A nanobody against a Serinicoccus peptidase domain protein

The surface covered by this nanobody consisted mainly of strands, where leucine and valine side chains lay alongside several arginines. It belonged to a Peptidase S24/S26A/S26B/S26C domain-containing protein from Serinicoccus. All structures and binding effects described here were computed by a structure prediction model, so they are plausible guesses rather than measurements.

Target sequence: MPRSRNTQRRLGLARVSGSSMSPTLEAGDTLVVLHGGRPRVGAVVVVRLPADAGGTARPVAVKRLASVRPDGALWVRSDGTGTDSRQLGHLAPGALVAVALLRLPRWRPMRPPRVLRRAAQP

Starting nanobody sequence: QVQLVESGGGLVQPGGSLRLSCVASGFTSRLYVVNWFRQAPGKEREFVAGVLSIGGPTYYADSVKGRFTVSRDDAKNTVYLQMNSLKPEDTGVYYCKRDDFLYYEDLWGQGTQVTVSS

Predicted structure:
């Protein structure tokens, strides 16, 4: 049985903060995520950003995966404004925390709820 | 304090079925995930299946797709793992883990033993 993939996988929840993925995602949106997943290019991912120049830790952030180098390094983009690989460069392969599977609907009286995609069924 | 209690394990022949239960207490959130893991002797704990508390995505490890099904009973605060067509490779201790946004902690229950043997 492939050891490393299955031993690291789990479903999780992430809360979107800030506006860096606007209008795709807005602050307060909830994502169902898969830890240990292998994302396709174009996927929404949760990543650890490197510390800033002052050594201040940066939060875990939601970004779009724009490309992956052969060595596994990640190039990530904000869909809106915000710090991404254009400022930070490639992220280490270990910076990948999770892959977003679904945005949970937010009830809005004037519009029906929106979902990204249901997770694949067995 | 959050507590998780797994039950329903046992000894069964290959091809048999078992239903495991995961009961949680101490959780105050309606929105959480439940992940099932298993650990065979001498091996690392591995993911089996996951489900969202309010329905929606269900995710299975490739080795159990089509044989295992997760379901839930919200009134009893219980998640079930229905395991069909069991194989000797499914032998191990099964754990459930519940997480919400506030509790990304490494908390595990005692687990429930599943043994599939001729």
């Amino acid at each position: 049985m492939p050891r490393s993939r299955n031993t690291q996988r789990r479903l999780g929840l992430a809360r979107v903060s800030g506006s860096s993925m606007s209008p795709t995602l807005e602050a307060g949106d909830t994502l169902v995520v898969l830890h240990g997943g292998r994302p396709r290019v174009g996927a929404v991912v949760v990543v650890r950003l490197p510390a800033d120049a002052g050594g201040t830790a940066r939060p875990v952030a939601v970004k779009r995966l724009a490309s992956v180098r052969p060595d596994g390094a990640l190039w990530v983009r904000s869909d809106g404004t915000g710090t991404d690989s254009r400022q930070l460069g490639h992220l280490a392969p270990g910076a990948l925390v999770a892959v977003a599977l679904l945005r949970l609907p937010r009830w809005r009286p004037m519009r029906p709820p929106r979902v990204l995609r249901r997770a694949a069924q067995p | 304090q959050v507590q998780l209690v797994e039950s329903g394990g046992g000894l069964v022949q290959p091809g048999g079925s078992l239903r495991l239960s995961c009961v949680a207490s101490g959780f105050t959130s309606r929105l959480y995930v439940v992940n099932w893991f298993r650990q065979a002797p001498g091996k690392e704990r591995e993911f089996v299946a996951g489900v969202l508390s309010i329905g929606g995505p269900t995710y299975y490890a490739d080795s159990v797709k089509g044989r295992f099904t997760v379901s839930r009973d919200d009134a009893k605060n219980t998640v079930y793992l229905q395991m069909n067509s069991l194989k000797p490779e499914d032998t191990g201790v099964y754990y459930c883990k519940r997480d919400d946004f506030l509790y990304y902690e490494d908390l595990w229950g005692q687990g429930t033993q599943v043994t599939v043997s001729s």

Residues were numbered sequentially along each chain, not by an antibody scheme. Each candidate was compared with the parent sequence, meaning the best design up to that point, and a substitution was carried forward only if it improved on that parent.

The first candidate carried L31G in CDR1, where leucine had rested against target L13 and L104. Its predicted binding trailed that of the parent sequence by a wide margin, and no reliable pose emerged. Glycine probably left both target leucines uncovered while making the loop more flexible.

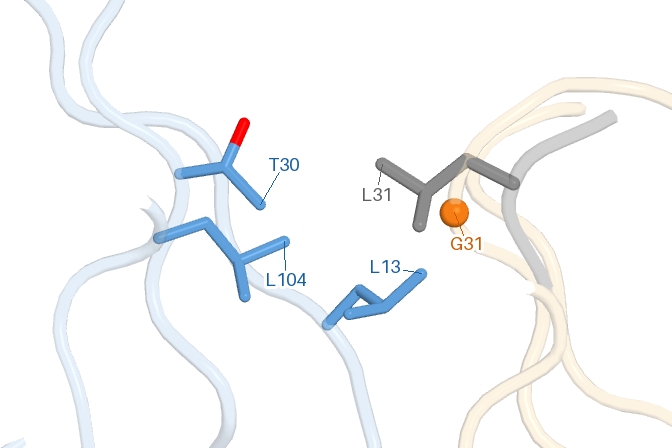
L31G overlaid on the parent pose, with the old side chain gray, the new residue orange, and target L13, T30 and L104 blue. Only one of the repeated predictions is pictured each time, with dashes for its possible hydrogen bonds; the text follows the consensus of the predictions, so the two can differ.

G50L replaced a CDR2 glycine that only grazed target L11. This candidate was predicted to bind far less favorably than the parent sequence. It could not be placed with confidence, suggesting that there was too little room for leucine. A light contact does not necessarily mark a cavity.

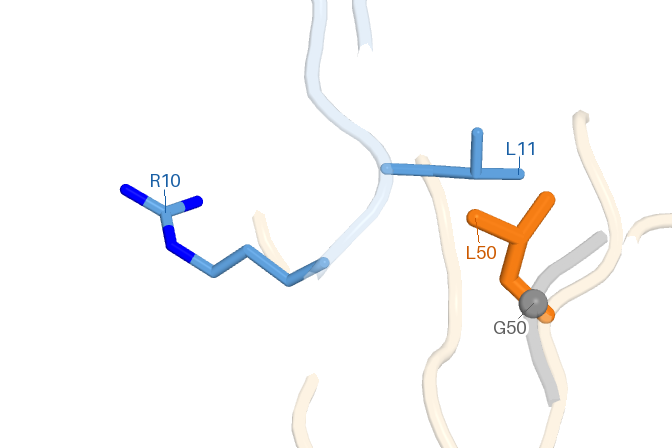
G50L overlaid on the parent pose beside target R10 and L11.

V33E altered a CDR1 valine that lay against target L11, G12 and L13. Upon this substitution, the complex was predicted to form much less readily, and its geometry became uncertain. Glutamate probably brought both excess length and a buried charge to a close, nonpolar contact.

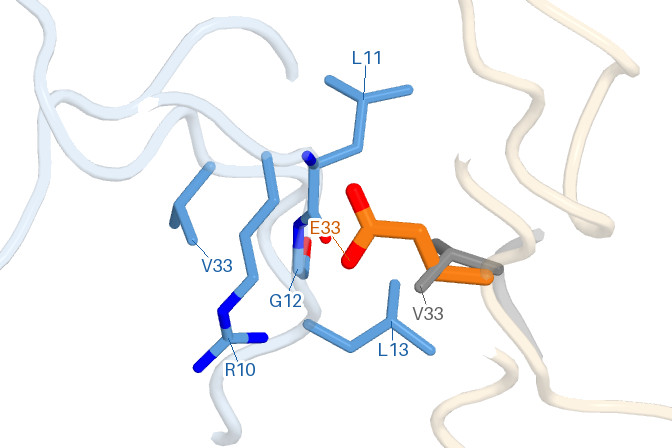
Binder V33E overlaid on the parent pose near target R10, L11, G12, L13 and V33.

N35G removed a CDR1 side chain that touched target R10 and L11 and hydrogen bonded to the L11 backbone. Computed binding fell far short of the parent's, with no dependable pose. Losing the packing and the hydrogen bond together was the likely cause.

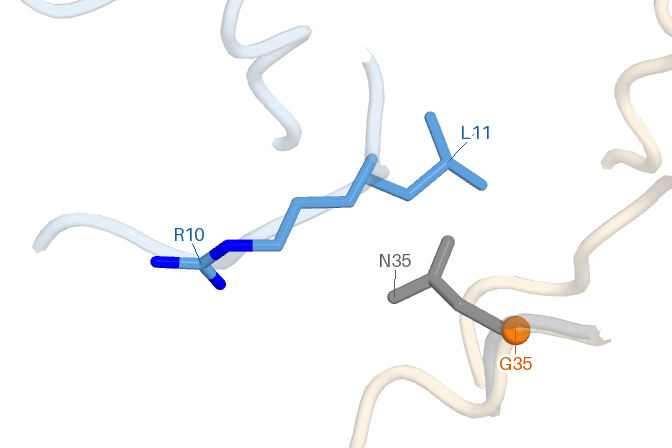
N35G overlaid on the parent pose beside target R10 and L11.

N35I exchanged the same asparagine, with its contacts to target R10 and L11, for a branched hydrocarbon. In simulation, the candidate was predicted to bind less favorably than the parent sequence, and its placement was uncertain. Nonpolar bulk apparently could not replace an amide able to bond to the target backbone.

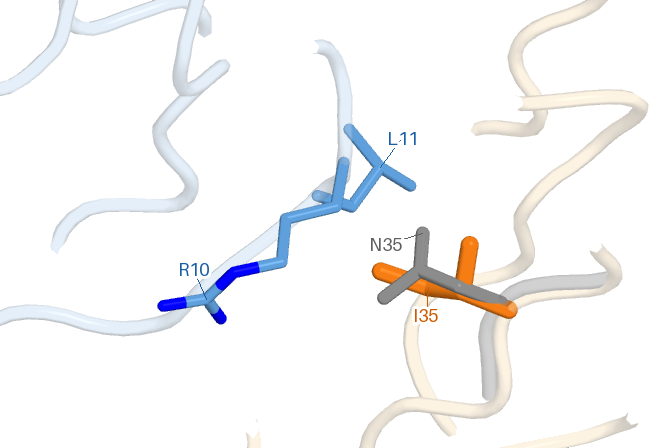
N35I overlaid on the parent pose beside target R10 and L11.

P57E changed a CDR2 proline that leaned on target L102. The complex was expected to form about as readily as before, so proline stayed. Glutamate also reached L102, perhaps through the nonpolar stem of its side chain, suggesting that this contact did not require the proline ring.

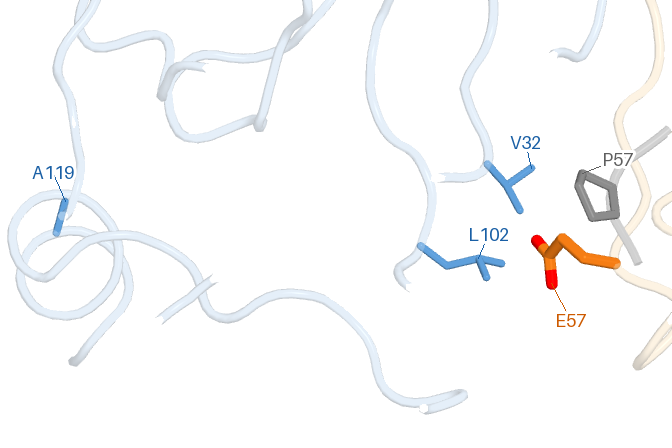
P57E with target V32, L102 and A119.

N35V put valine in place of the asparagine that met target R10 and bonded to the L11 backbone. Predicted binding lagged far behind that of the parent sequence, and no convincing pose was found. Glycine, isoleucine and valine differ in size but all lack a polar side chain, which pointed to the hydrogen bond as the shared loss.

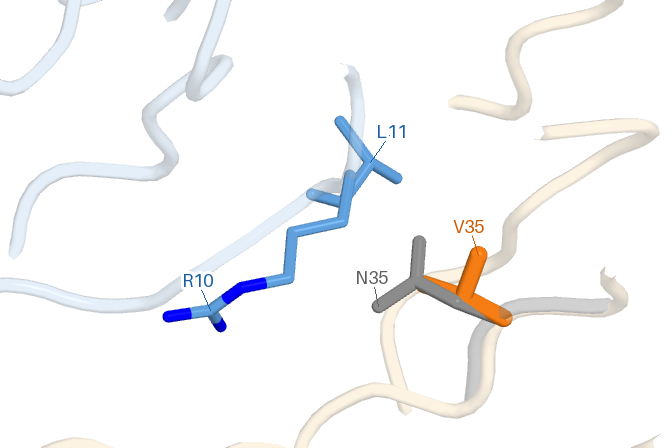
N35V overlaid on the parent pose beside target R10 and L11.

V33M lengthened the CDR1 side chain facing target L11, G12 and L13 without adding charge. The candidate was expected to bind much less favorably than its parent and had no trustworthy pose. Taken with V33E, this suggested that the compact shape of valine mattered, and that hydrophobicity alone was insufficient.

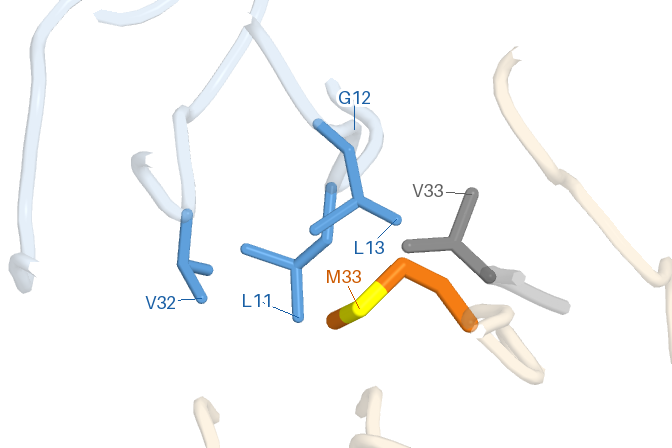
V33M with target L11, G12, L13 and V32.

G56W placed tryptophan at a CDR2 position that had no consistent contact with the target. Upon this substitution, the complex was predicted to form more readily, and the candidate became the parent sequence. W56 settled against target L102, the pose shifted, and binder L52 gained contact with target L13. The broad indole ring probably covered exposed nonpolar surface, although the repositioning may also have contributed.

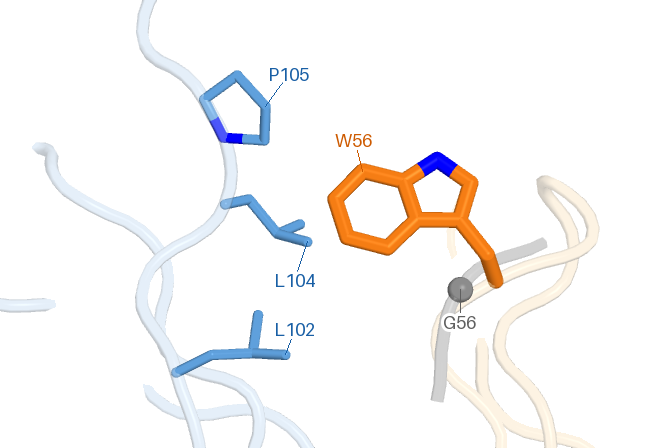
G56W with target L102, L104 and P105.

V51L, made in the G56W background, enlarged a CDR2 residue that just brushed target L11. Computed binding resembled that of the parent sequence, which was retained. Leucine remained at the margin of L11. Elsewhere, binder Y104 gained a hydrogen bond to target H35 while binder L52 lost contact with target V32, changes that may have offset each other.

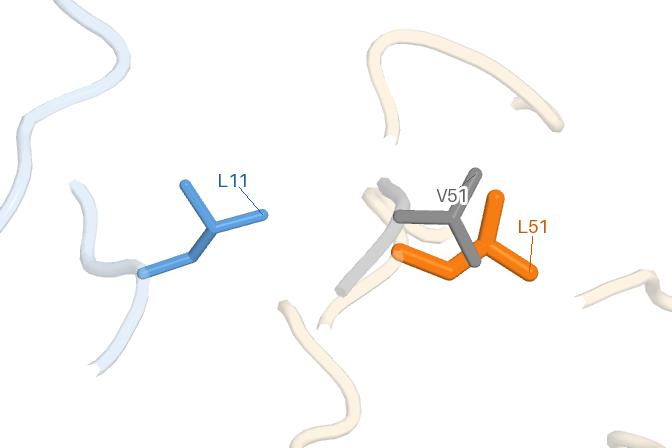
V51L with target L11.

D99S removed a charge from CDR3. The aspartate had formed a salt bridge with target R10 in the starting design, but in the current parent it only skimmed R10 and L11. In simulation, the candidate was predicted to bind about as favorably as the parent and was not kept. Serine made no lasting contact, and there was presumably little left to lose.

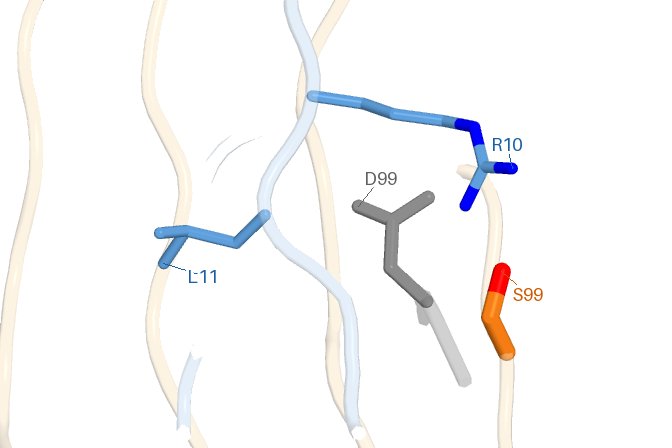
D99S with target R10 and L11.

L52G stripped the side chain from a CDR2 leucine nestled among target L13, V32 and L104. The complex was expected to form far less readily, and no reliable arrangement emerged. The substitution probably opened a gap within this hydrophobic cluster.

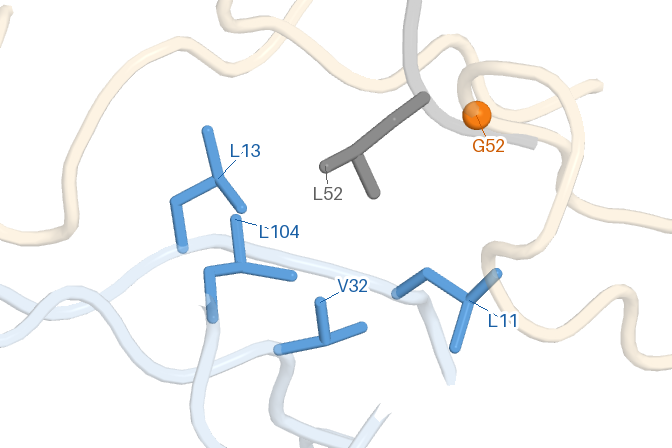
L52G with target L11, L13, V32 and L104.

L52K put lysine where that leucine met target L13, V32 and L104. Predicted binding was far weaker than for the parent sequence, again without a credible pose. Lysine has a long hydrocarbon stem, but its charged tip is costly to bury. The two substitutions together suggested a need for uncharged bulk.

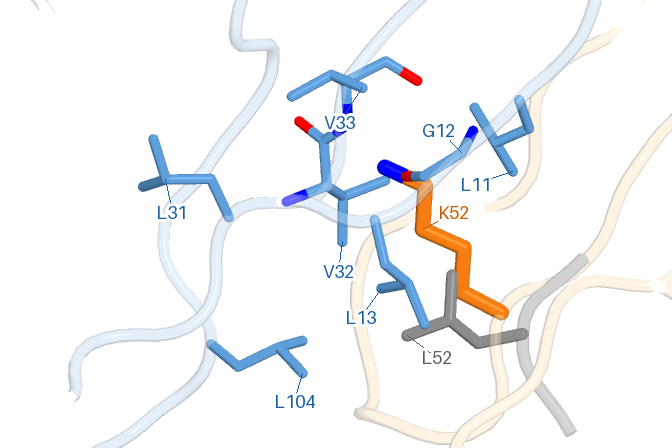
L52K overlaid on the parent pose near target L11, G12, L13, L31, V32, V33 and L104.

V51R introduced a long, charged side chain in place of the CDR2 valine at the edge of target L11. This candidate was predicted to bind more favorably, making V51R/G56W the parent sequence. Arginine still only grazed L11. Binder L52 lost contact with target L13, and binder P57 drew away from target V32 and L102. These contacts did not explain the gain.

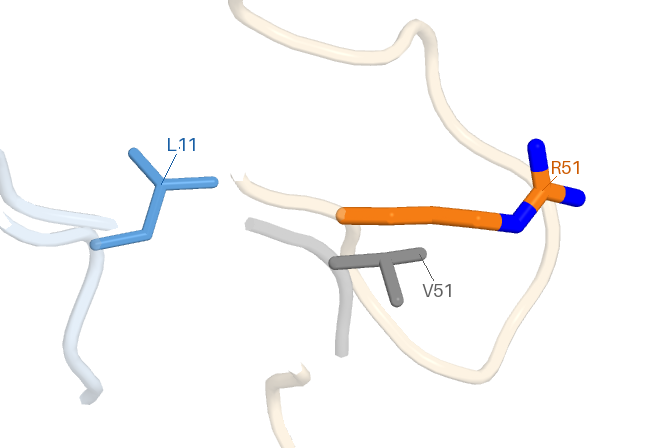
V51R with target L11.

F101D replaced a CDR3 phenylalanine that spread across target L13, A14, R15 and T30. Upon this substitution, the complex was computed to form less readily. Aspartate found no stable partner, even though the old ring had touched an arginine. The pose shifted, binder P57 regained target L102, and binder D99 formed a salt bridge with target R10 as binder Y103 lost contact with it. The recovered contacts apparently did not make up for the missing ring.

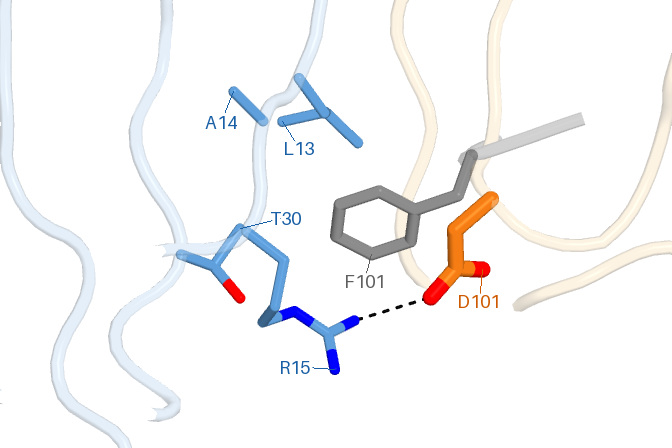
F101D with target L13, A14, R15 and T30.

F101I swapped the same ring over target L13, A14, R15 and T30 for a smaller, branched side chain. Predicted binding fell far below that of the parent sequence. Isoleucine only brushed L13, R15 and T30, while binder L31, L52 and Y103 lost contact with target L13, L104 and R10, respectively. This patch seemed to favor a broad, flat side chain, and the chemically milder substitution proved no safer than aspartate.

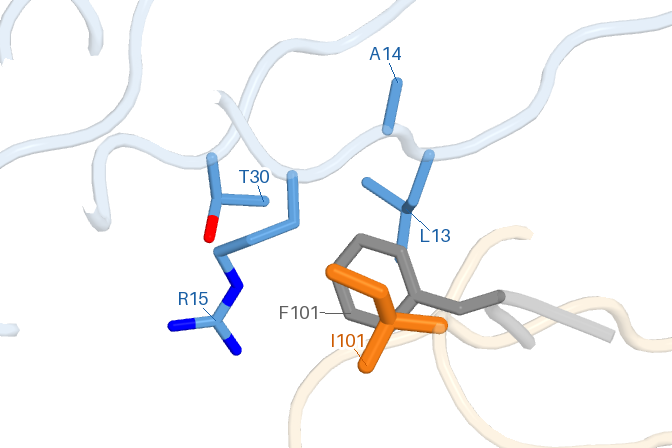
F101I with target L13, A14, R15 and T30.

P57Y replaced the CDR2 proline, which in this parent no longer touched the target consistently. In simulation, the candidate was predicted to bind more favorably, and V51R/G56W/P57Y became the parent sequence. Tyrosine lay against target L11, V32, L101 and L102. Its ring probably spanned nonpolar surface that proline, and glutamate in the earlier background, had covered only partly at best.

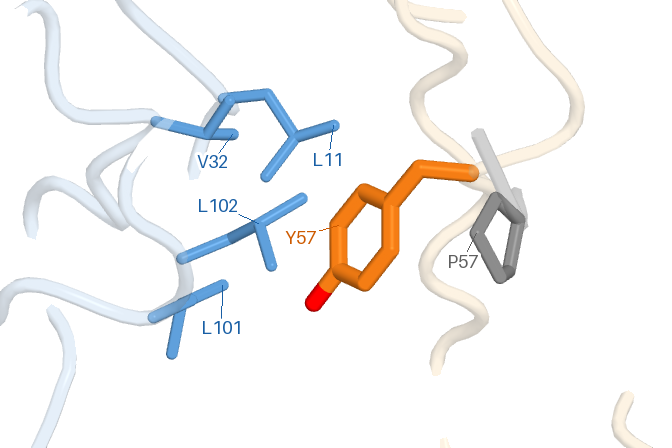
P57Y with target L11, V32, L101 and L102.

Y59A truncated a CDR2 tyrosine that rested on target L11, L34 and L101. The complex was predicted to form much less readily. Alanine retained only L11, the pose shifted, and binder Y103 lost target R10. The ring had probably both covered the leucines and helped hold the nanobody's orientation.

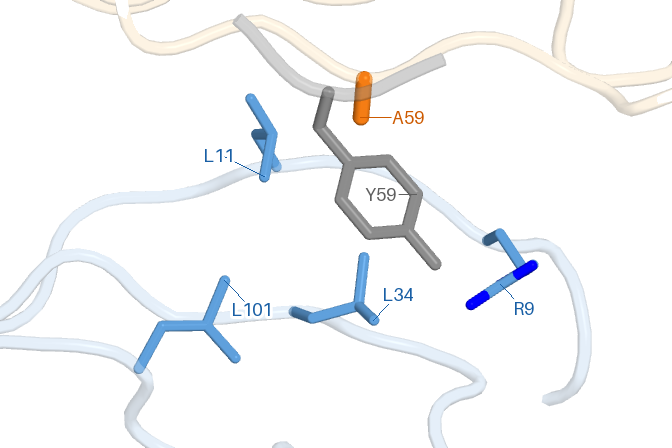
Y59A with target R9, L11, L34 and L101.

R51V restored the original valine where arginine made glancing contact with target L11. Computed binding trailed far behind that of the parent sequence, so arginine stayed. Valine touched L11 just as lightly. Binder R45 gained a backbone hydrogen bond to target Q8, while binder V33 lost target G12 and binder Y103 lost target R10. The reversion supported the value of arginine in a second background, perhaps through an indirect effect on the shape of CDR2.

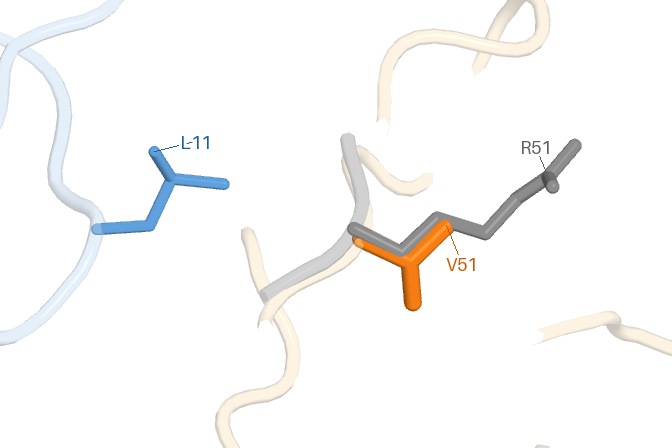
R51V with target L11.

The best design overall was V51R/G56W/P57Y. Its predicted binding far surpassed that of the starting nanobody, and its interface was modelled with confidence.

Final nanobody sequence: QVQLVESGGGLVQPGGSLRLSCVASGFTSRLYVVNWFRQAPGKEREFVAGRLSIGWYTYYADSVKGRFTVSRDDAKNTVYLQMNSLKPEDTGVYYCKRDDFLYYEDLWGQGTQVTVSS

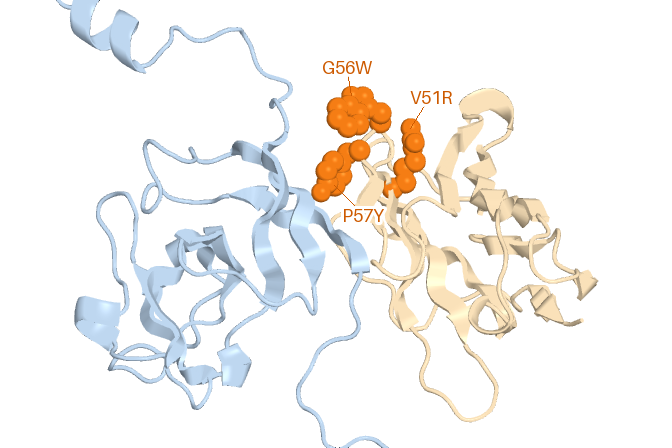
The whole final complex, with the target pale blue, the binder pale orange, and the side chains introduced by V51R/G56W/P57Y as orange spheres.

The predictions favored a binder that covered the target's nonpolar strands with closely fitting side chains. In CDR1, this meant leucine at 31 against target L13 and L104, a compact valine at 33 over target L11 to L13, and asparagine at 35 to bond with the target L11 backbone. In CDR2, it meant leucine at 52 against target V32 and L104, with tyrosines at 57 and 59 spread over target L11, V32, L34, L101 and L102. In CDR3, an aromatic ring at 101 suited the patch around target A14. Binder F37, F47 and Y103 also lay against target R10, although they were never varied.

Tryptophan at binder position 56 and arginine at 51 were favored too, though neither was among the main contacts of the final complex, while the charge at 99 appeared dispensable when tested. The predictions argued against adding bulk at 50, lengthening 33, removing the amide at 35, trimming 31, 52, 59 or 101, and placing charge in the nonpolar contacts at 33, 52 or 101.